# Reshaping a helical minibinder on a Rieske domain

The surface that the binder covered ran from a pair of short strands and the turn between them, across neighbouring loops, to a small helix. It offered hydrophobic side chains, exposed backbone groups and acidic residues. The target was a Rieske domain-containing protein from Alphaproteobacteria, and the binder was a 63-residue miniprotein.

Target sequence: MAWHAVAKAEDVAEGTVRAASAAGIMLALYRIDGAFYATSDVCTHAFALLSDGYLDGDCIECPIHQALFHVPTGEVRSEPASVPLKTYPIRLEGDTLMVEIAED

Starting binder: REFESAEELIEYVLEEAEEEGFDEAYIRFLERFYEKYSEAAPFEEFVRMMRRILRQMREALAQ

The predicted pose of the binder on its target:
């Protein structure tokens, strides 16, 4: 288990999603109602980047087939997706966002 | 095979993907991945991400 610096908080605007990476993992970072979240950036339904998608409240819409996922939990909220997103712990340390990833 | 840059790697990968008959959706994903991650991550991390993507794509094509 290790915490990785992935972005400055100021670079992740409220109501947006931004691509980041750590430990060989493609990450999507979100700011929703002042809280930060992290998920895999790769849609589980198709090869698509969620950071190219559309954030609607606390759900991210995949840009290709409009699959919806609940960002805080990774849960599927609409077809055609059926597999939840992987989520990662995220915290703010100073002005820097940190994401916890298993060491493999 | 050793590569010196993300640009060299993506050129090789795209050529291989076209020869293997990857569909255009996969090709577009590789291009978007390169555009978003080639400068955002250290090269070794970019390579690891690319390998993971290619493994997943090949597994999907084998179904």
């Amino acid at each position: 288990m290790a915490w990785h610096a992935v972005a400055k908080a100021e670079d992740v605007a409220e109501g947006t999603v931004r691509a980041a990476s750590a430990a060989g993992i493609m990450l999507a970072l979100y700011r929703i109602d002042g809280a930060f979240y992290a998920t895999s950036d790769v849609c589980t339904h198709a090869f698509a980047l969620l950071s190219d998608g559309y954030l609607d409240g606390d759900c991210i819409e995949c840009p290709i087939h409009q699959a919806l996922f609940h960002v805080p939990t990774g849960e599927v909220r609409s077809e055609p997706a059926s597999v939840p997103l992987k989520t990662y712990p995220i915290r703010l340390e100073g002005d820097t966002l940190m994401v916890e990833i298993a060491e493999d | 095979r050793e590569f010196e840059s993300a640009e060299e790697l993506i050129e090789y990968v795209l050529e291989e993907a076209e020869e293997e008959g990857f569909d255009e959706a996969y090709i577009r994903f590789l291009e978007r991945f390169y555009e978003k991650y080639s400068e955002a991550a250290p090269f070794e991390e970019f390579v690891r991400m690319m390998r993971r993507i290619l493994r997943q794509m090949r597994e999907a094509l084998a179904q």

All structures were computed, and every statement about binding is a prediction drawn from a modelled interface rather than a measurement.

At the start, the binder's second helix lay across the target's Phe47, Leu49 and Asp52 and reached the strand carrying Ala19 to Ser21. Its third helix ran from the turn at the target's Ala23 and Gly24, past Met26, to Phe47. Each variant was built on the best design so far, the current lead, and compared with it.

## The second helix

The first variant combined Tyr26 to Phe, Phe29 to Ser, Lys36 to Met and Arg52 to Glu, and it ranked far lower than the starting design. No reliable binding pose emerged. The original Tyr26 and Phe29 had packed against the target's Phe47, Lys36 had formed a salt bridge with its Asp52, and Arg52 had hydrogen-bonded to its Gly24 backbone. Hydrophobic bulk and positive charge were removed together, so no single substitution could be blamed.

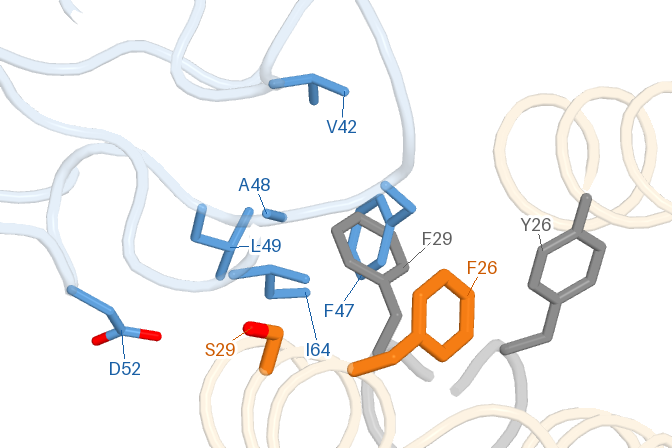
Phe29 to Ser and Tyr26 to Phe, with old side chains in gray, new ones in orange and target residues, including Val42, Phe47 and Leu49, in blue. Here and below, any dashes link polar atoms that lie close in one sampled model; the text goes by what most predictions agree on, which may be fewer bonds.

With Phe29 to Leu alone, predicted affinity fell steeply. The phenylalanine had rested against the target's Val42, Phe47, Ala48 and Leu49, and leucine kept these neighbours except Val42. Both side chains are hydrophobic, so the result suggested that this patch suited the breadth and flatness of an aromatic ring.

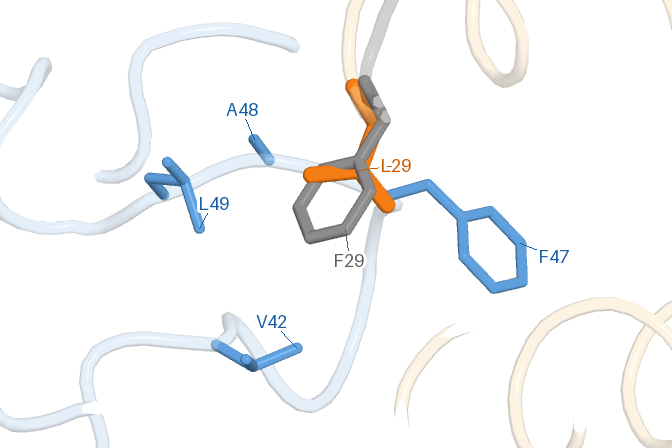
Phe29 to Leu beside the target's Val42, Phe47, Ala48 and Leu49.

Tyr37 to Lys was expected to reduce affinity greatly, and the model could not place the binder with confidence. The tyrosine had packed on the target's Ala19, Ala20, Ser21 and Met26 while hydrogen-bonding to Asp41 and the backbone of Ala20 and Leu27. Lysine could in principle pair with an aspartate, but it probably could not replace a rigid ring with a polar tip.

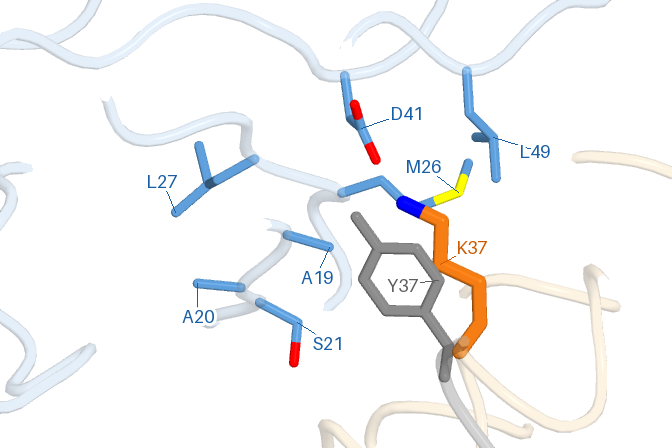
Tyr37 to Lys, laid onto the earlier design's pose, near the target's Ala20, Met26, Leu27 and Asp41.

The variant carrying Phe33 to Tyr ranked far lower and also lacked a dependable pose. Phe33 had packed against the target's Met26. Tyrosine adds only a hydroxyl, which may have been crowded or left without a hydrogen-bond partner in these nonpolar surroundings.

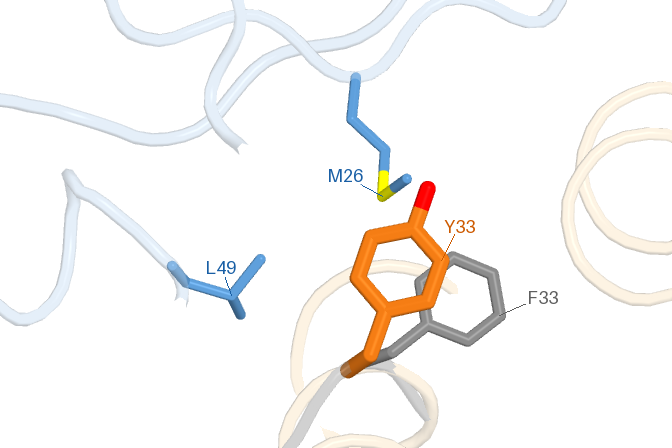
Phe33 to Tyr, superimposed on the earlier design's pose, with the target's Met26 and Leu49.

Ala25 to Glu raised predicted affinity, and this variant became the current lead. The alanine had made no lasting contact, whereas glutamate reached the backbone of the target's Phe47 and formed a hydrogen bond. A carboxylate is a good acceptor for an exposed backbone amide, which plausibly explained the gain. The binder's Tyr37 also picked up packing against the target's Leu49.

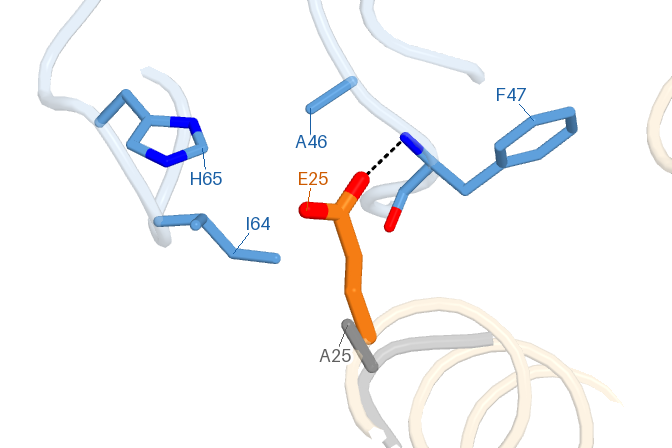
Ala25 to Glu near the target's Ala46, Phe47, Ile64 and His65.

## The strands, their turn and the adjoining patch

Glu45 to Trp, in the third helix, ranked lower than the current lead. The glutamate had hydrogen-bonded to the backbone of the target's Ala22, Ala23 and Gly24. Tryptophan gave up those bonds and packed on Ser21, Gly24 and Met26, while the binder's Phe29, Tyr37 and Met49 each lost some packing. The turn appeared to favor a polar partner over added bulk.

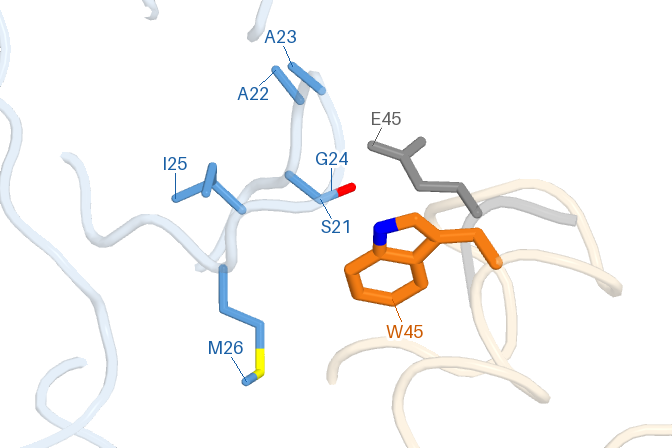
Glu45 to Trp beside the target's Ser21 through Met26.

Predicted affinity dropped sharply with Tyr37 to Val, and no trustworthy pose was found. Valine is short, branched and nonpolar. It probably could neither span the tyrosine's surface, from the target's Ala19 to Leu49, nor replace the hydrogen bonds to Asp41 and the nearby backbone.

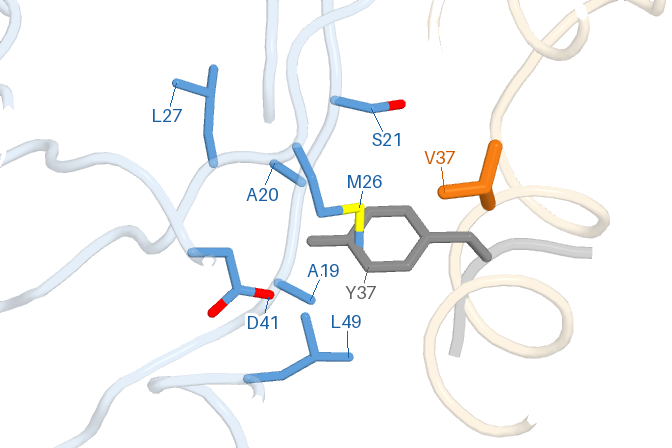
Tyr37 to Val with the target's Ala19, Ala20, Met26, Asp41 and Leu49.

Met49 to Ala was expected to reduce affinity by a wide margin. The methionine had lain against the target's Ser21, Gly24 and Met26, but alanine only grazed Gly24 and Met26. The binder's Glu45 also lost its hold on Gly24, and Glu25 lost its hydrogen bond to Phe47. Removing the long side chain may have left a gap that unsettled the wider interface.

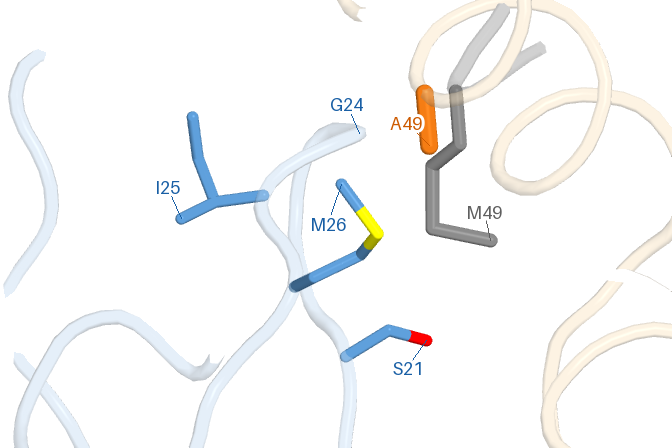
Met49 to Ala facing the target's Ser21, Gly24, Ile25 and Met26.

Together, Tyr26 to Phe, Phe33 to Trp, Glu45 to Gln and Arg48 to Gln ranked far lower. The new aromatic residues still packed on the target's Phe47 and Met26, respectively. However, Gln45 only brushed the turn that glutamate had hydrogen-bonded to, and Gln48 lost the arginine's faint contact there. The binder's Arg52 gained packing on the target's Ile25, but Glu25 lost its hydrogen bond and Tyr37 slipped off Ala19 and Ala20. The cost could not be divided among the substitutions.

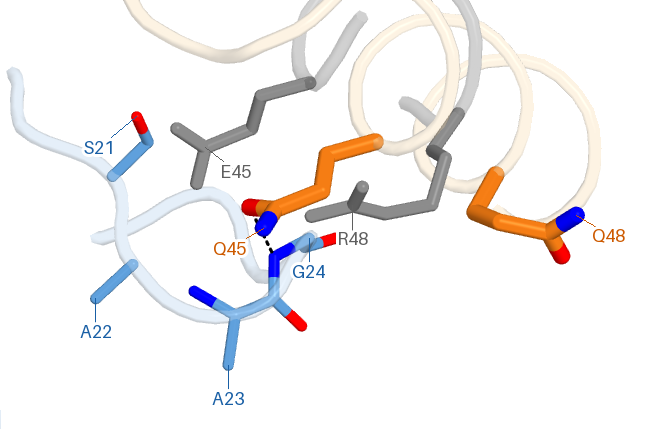
Glu45 to Gln and Arg48 to Gln near the target's Ser21, Ala22, Ala23 and Gly24.

Tyr37 to Phe lowered predicted affinity. The ring still packed on the target's Ala19, Ser21 and Met26, but the hydrogen bonds disappeared, along with packing on Ala20 and Leu49. Because the loss was smaller than with lysine or valine, the ring and the hydroxyl each seemed to contribute.

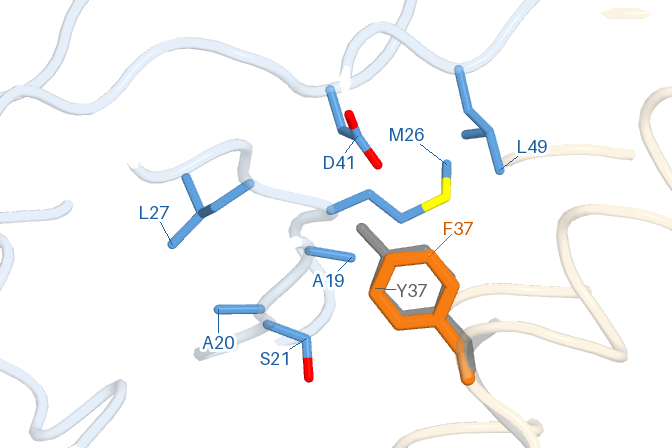
Tyr37 to Phe among the target's Ala19, Ser21, Met26, Leu27 and Asp41.

Tyr37 to Met ranked far below the current lead, with the binder's placement left uncertain. Methionine has length and hydrophobicity, but neither a flat face for the target's strand nor a hydroxyl for its Asp41. This supported the inference that the site needed an aromatic ring, preferably tyrosine's.

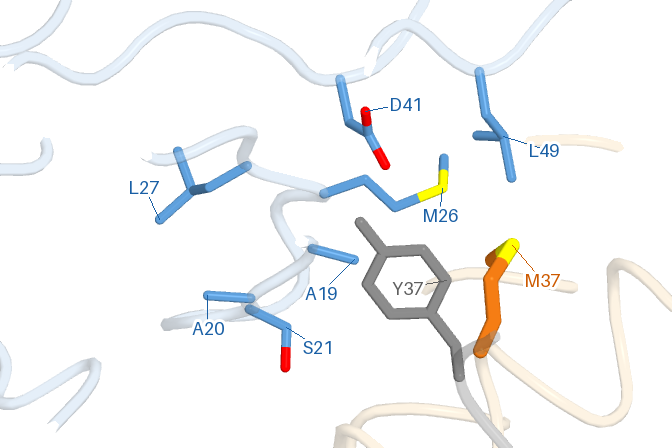
Tyr37 to Met, overlaid on the earlier design's pose, with the target's Ala20, Ser21, Met26 and Asp41.

A large fall in predicted affinity followed Phe29 to Met. Methionine touched the same target residues as phenylalanine: Val42, Phe47, Ala48 and Leu49. Elsewhere, the binder's Ala60 gained contact with Phe47 and Tyr37 lost contact with Leu49. These small shifts did not explain so large a drop, though the leucine result likewise pointed to a preference for the ring.

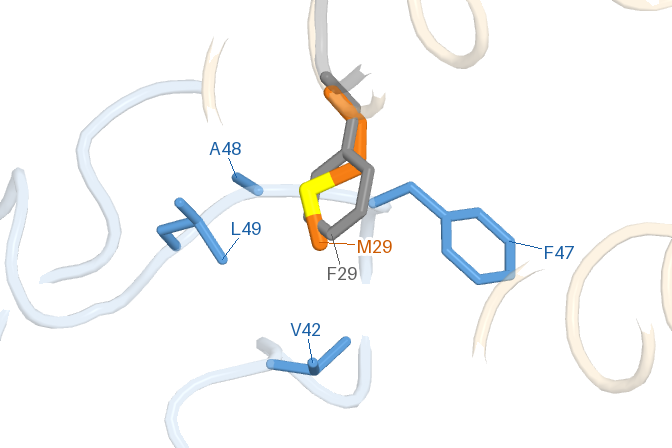
Phe29 to Met against the target's Val42, Phe47, Ala48 and Leu49.

Glu45 to Met was expected to reduce affinity. Methionine packed on the target's Ala23 and Gly24 but made none of the glutamate's backbone hydrogen bonds. As with tryptophan, nonpolar contact apparently did not make up for them.

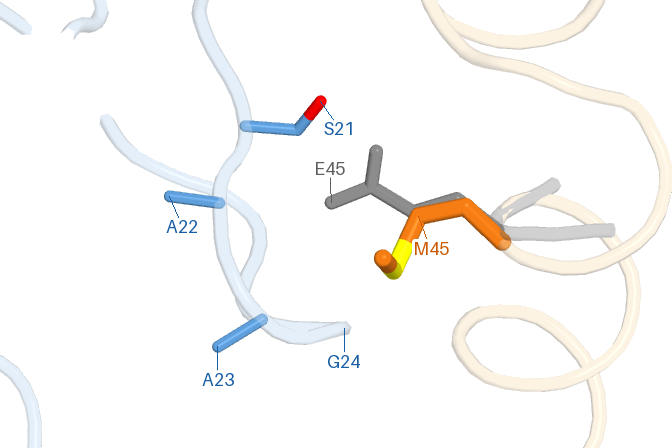
Glu45 to Met at the target's Ser21, Ala22, Ala23 and Gly24.

## The binder's connecting loop and its surroundings

Ala40 to Ile ranked higher and was carried forward in the current lead, alongside Glu25. In the loop between the second and third helices, alanine had made no steady contact with the target. Isoleucine reached the target's Ala19 and Ala20, next to the surface used by Tyr37. Small alanines leave room for a larger nonpolar partner, and covering them probably accounted for the improvement.

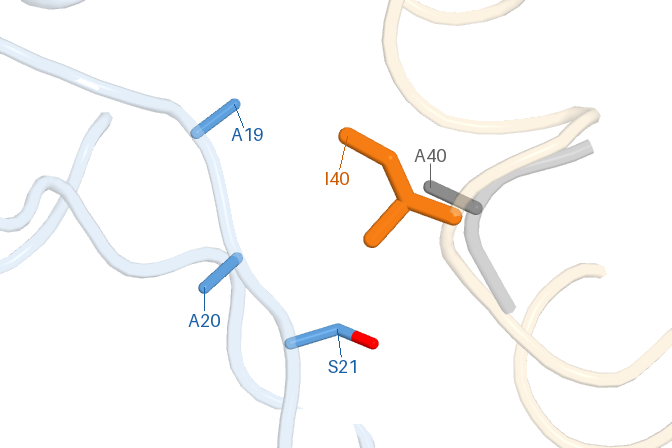
Ala40 to Ile beside the target's Ala19, Ala20 and Ser21.

Phe43 to Leu left predicted affinity essentially unchanged, and the current lead was kept. Neither residue, at the start of the third helix, made sustained contact with the target. An exchange that had been costly at position 29 was thus tolerated away from the interface.

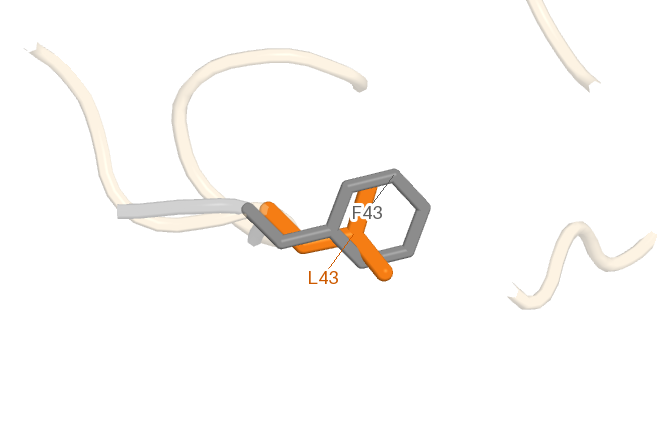
Phe43 to Leu, with no target residue close enough to be drawn.

## The helical faces around the target's Phe47 and Met26

The combination of Ile10 to Tyr, Tyr26 to Met, Pro42 to Gly and Gln56 to Ala was expected to enhance affinity, and all four substitutions entered the current lead. Positions 10 and 42 had no stable target contact before or after. The binder's new Met26 and Ala56 packed on the target's Phe47, as their predecessors had. Elsewhere, Ala60 came against Phe47, Lys36 gained packing on Ser51, and Glu45 gained a hydrogen bond to the Ala22 backbone. Smaller side chains around Phe47 may have let the helices settle closer, but no substitution was tested alone.

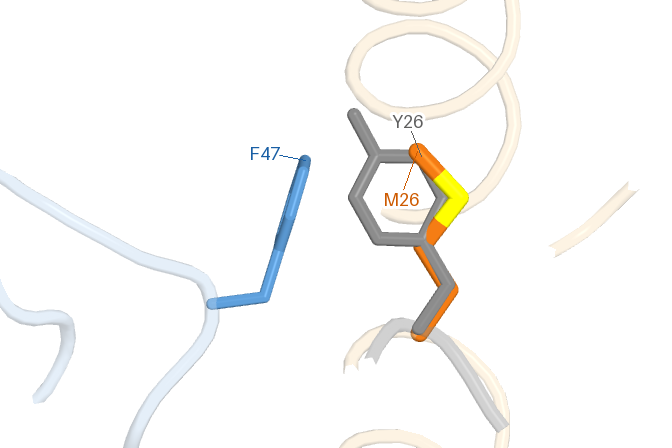
Tyr26 to Met next to the target's Phe47.

Predicted affinity fell heavily when the binder received Glu25 to Met, Met26 to Leu, Glu45 to Phe and Met49 to Ile. Leu26 still packed on the target's Phe47, but Met25 lost the backbone hydrogen bond and only skimmed Ile64. Phe45 and Ile49 no longer engaged the turn or anything else on the target. The pose shifted, bringing the first helix against the target's Gly24, Met26 and Phe47 while Arg52, Ile53 and Ala56 lost their contacts. Losing polar anchors at both ends of the site may have allowed the move, though the individual effects remained unresolved.

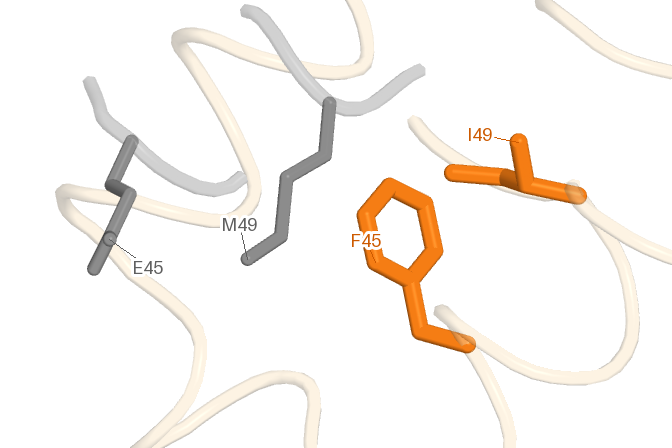
Glu45 to Phe and Met49 to Ile, with the old binder laid onto the new pose and no target residue near enough to be drawn.

A variant with Phe33 to Ile, Arg48 to Leu, Met49 to Thr and Met57 to Leu ranked lower. Ile33 kept contact with the target's Met26 and added Leu49, Leu48 packed on Gly24, and Leu57 stayed on Phe47. Thr49 hydrogen-bonded to the Gly24 backbone but, unlike methionine, packed only on Met26. Arg52 gained a bond to the Ala23 backbone, whereas Tyr37 lost its bond to Ala20, and Lys36 and Ala56 lost packing. The new contacts seemingly did not offset the losses, but no one substitution could be singled out.

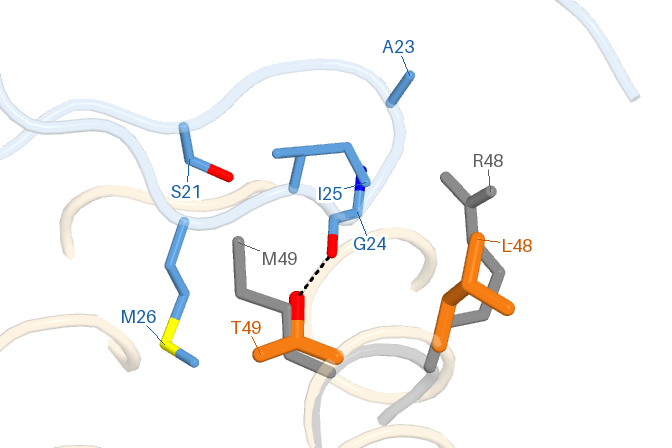
Met49 to Thr and Arg48 to Leu near the target's Ser21, Ala23, Gly24 and Met26.

Ala60 to Glu ranked about level with the current lead and was not adopted. Both residues, near the end of the third helix, packed on the target's Phe47. Glutamate added no polar bond, and its charge may simply have remained in solvent.

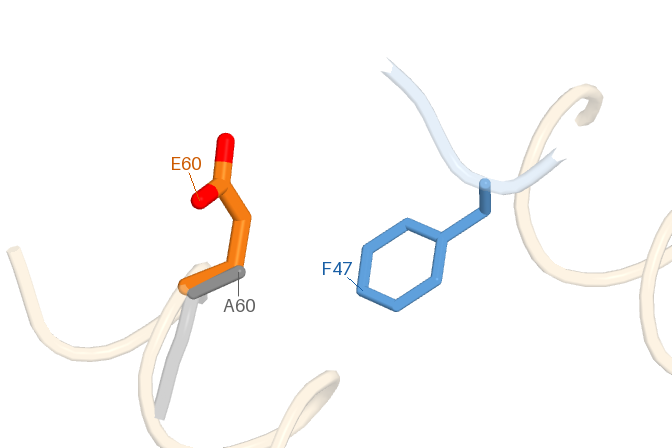
Ala60 to Glu beside the target's Phe47.

## The interface as a whole

The best design carried Ile10 to Tyr, Ala25 to Glu, Tyr26 to Met, Ala40 to Ile, Pro42 to Gly and Gln56 to Ala. It ranked far higher than the starting binder, and its interface was predicted with confidence.

Final binder: REFESAEELYEYVLEEAEEEGFDEEMIRFLERFYEKYSEIAGFEEFVRMMRRILRAMREALAQ

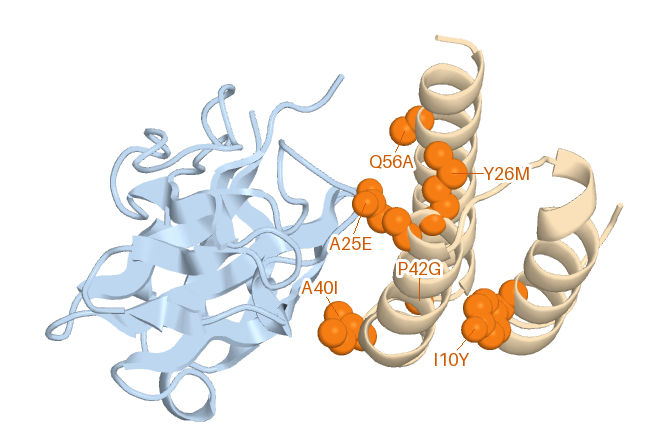
The whole final complex, with the target in pale blue, the binder in pale orange and the side chains that differ from the start as orange spheres.

The predictions favored an aromatic core on the binder's second helix: Phe29 on the patch around the target's Phe47 and Leu49, Phe33 on its Met26, and Tyr37 across its strand with hydrogen bonds to Asp41 and the backbone. They also favored a long nonpolar side chain, Met49, beside the target's Gly24 and Met26, and a larger hydrophobic residue, Ile40, over its Ala19 and Ala20.

Around that core, the models preferred glutamates facing exposed backbone, with the binder's Glu25 at the target's Phe47 and Glu45 at the turn from Ala22 to Gly24. The binder's Arg32 and Lys36 paired with the target's Asp52, though neither was tested alone. The binder's Met26 and Ala56 were favored only as part of a group, while positions 43 and 60 tolerated the substitutions tried.

The changes to avoid, according to the predictions, were nonaromatic side chains at binder positions 29 and 37, removing the hydroxyl at 37, adding one at 33, cutting Met49 back to alanine, and trading the hydrogen bonds of Glu45 for hydrophobic bulk.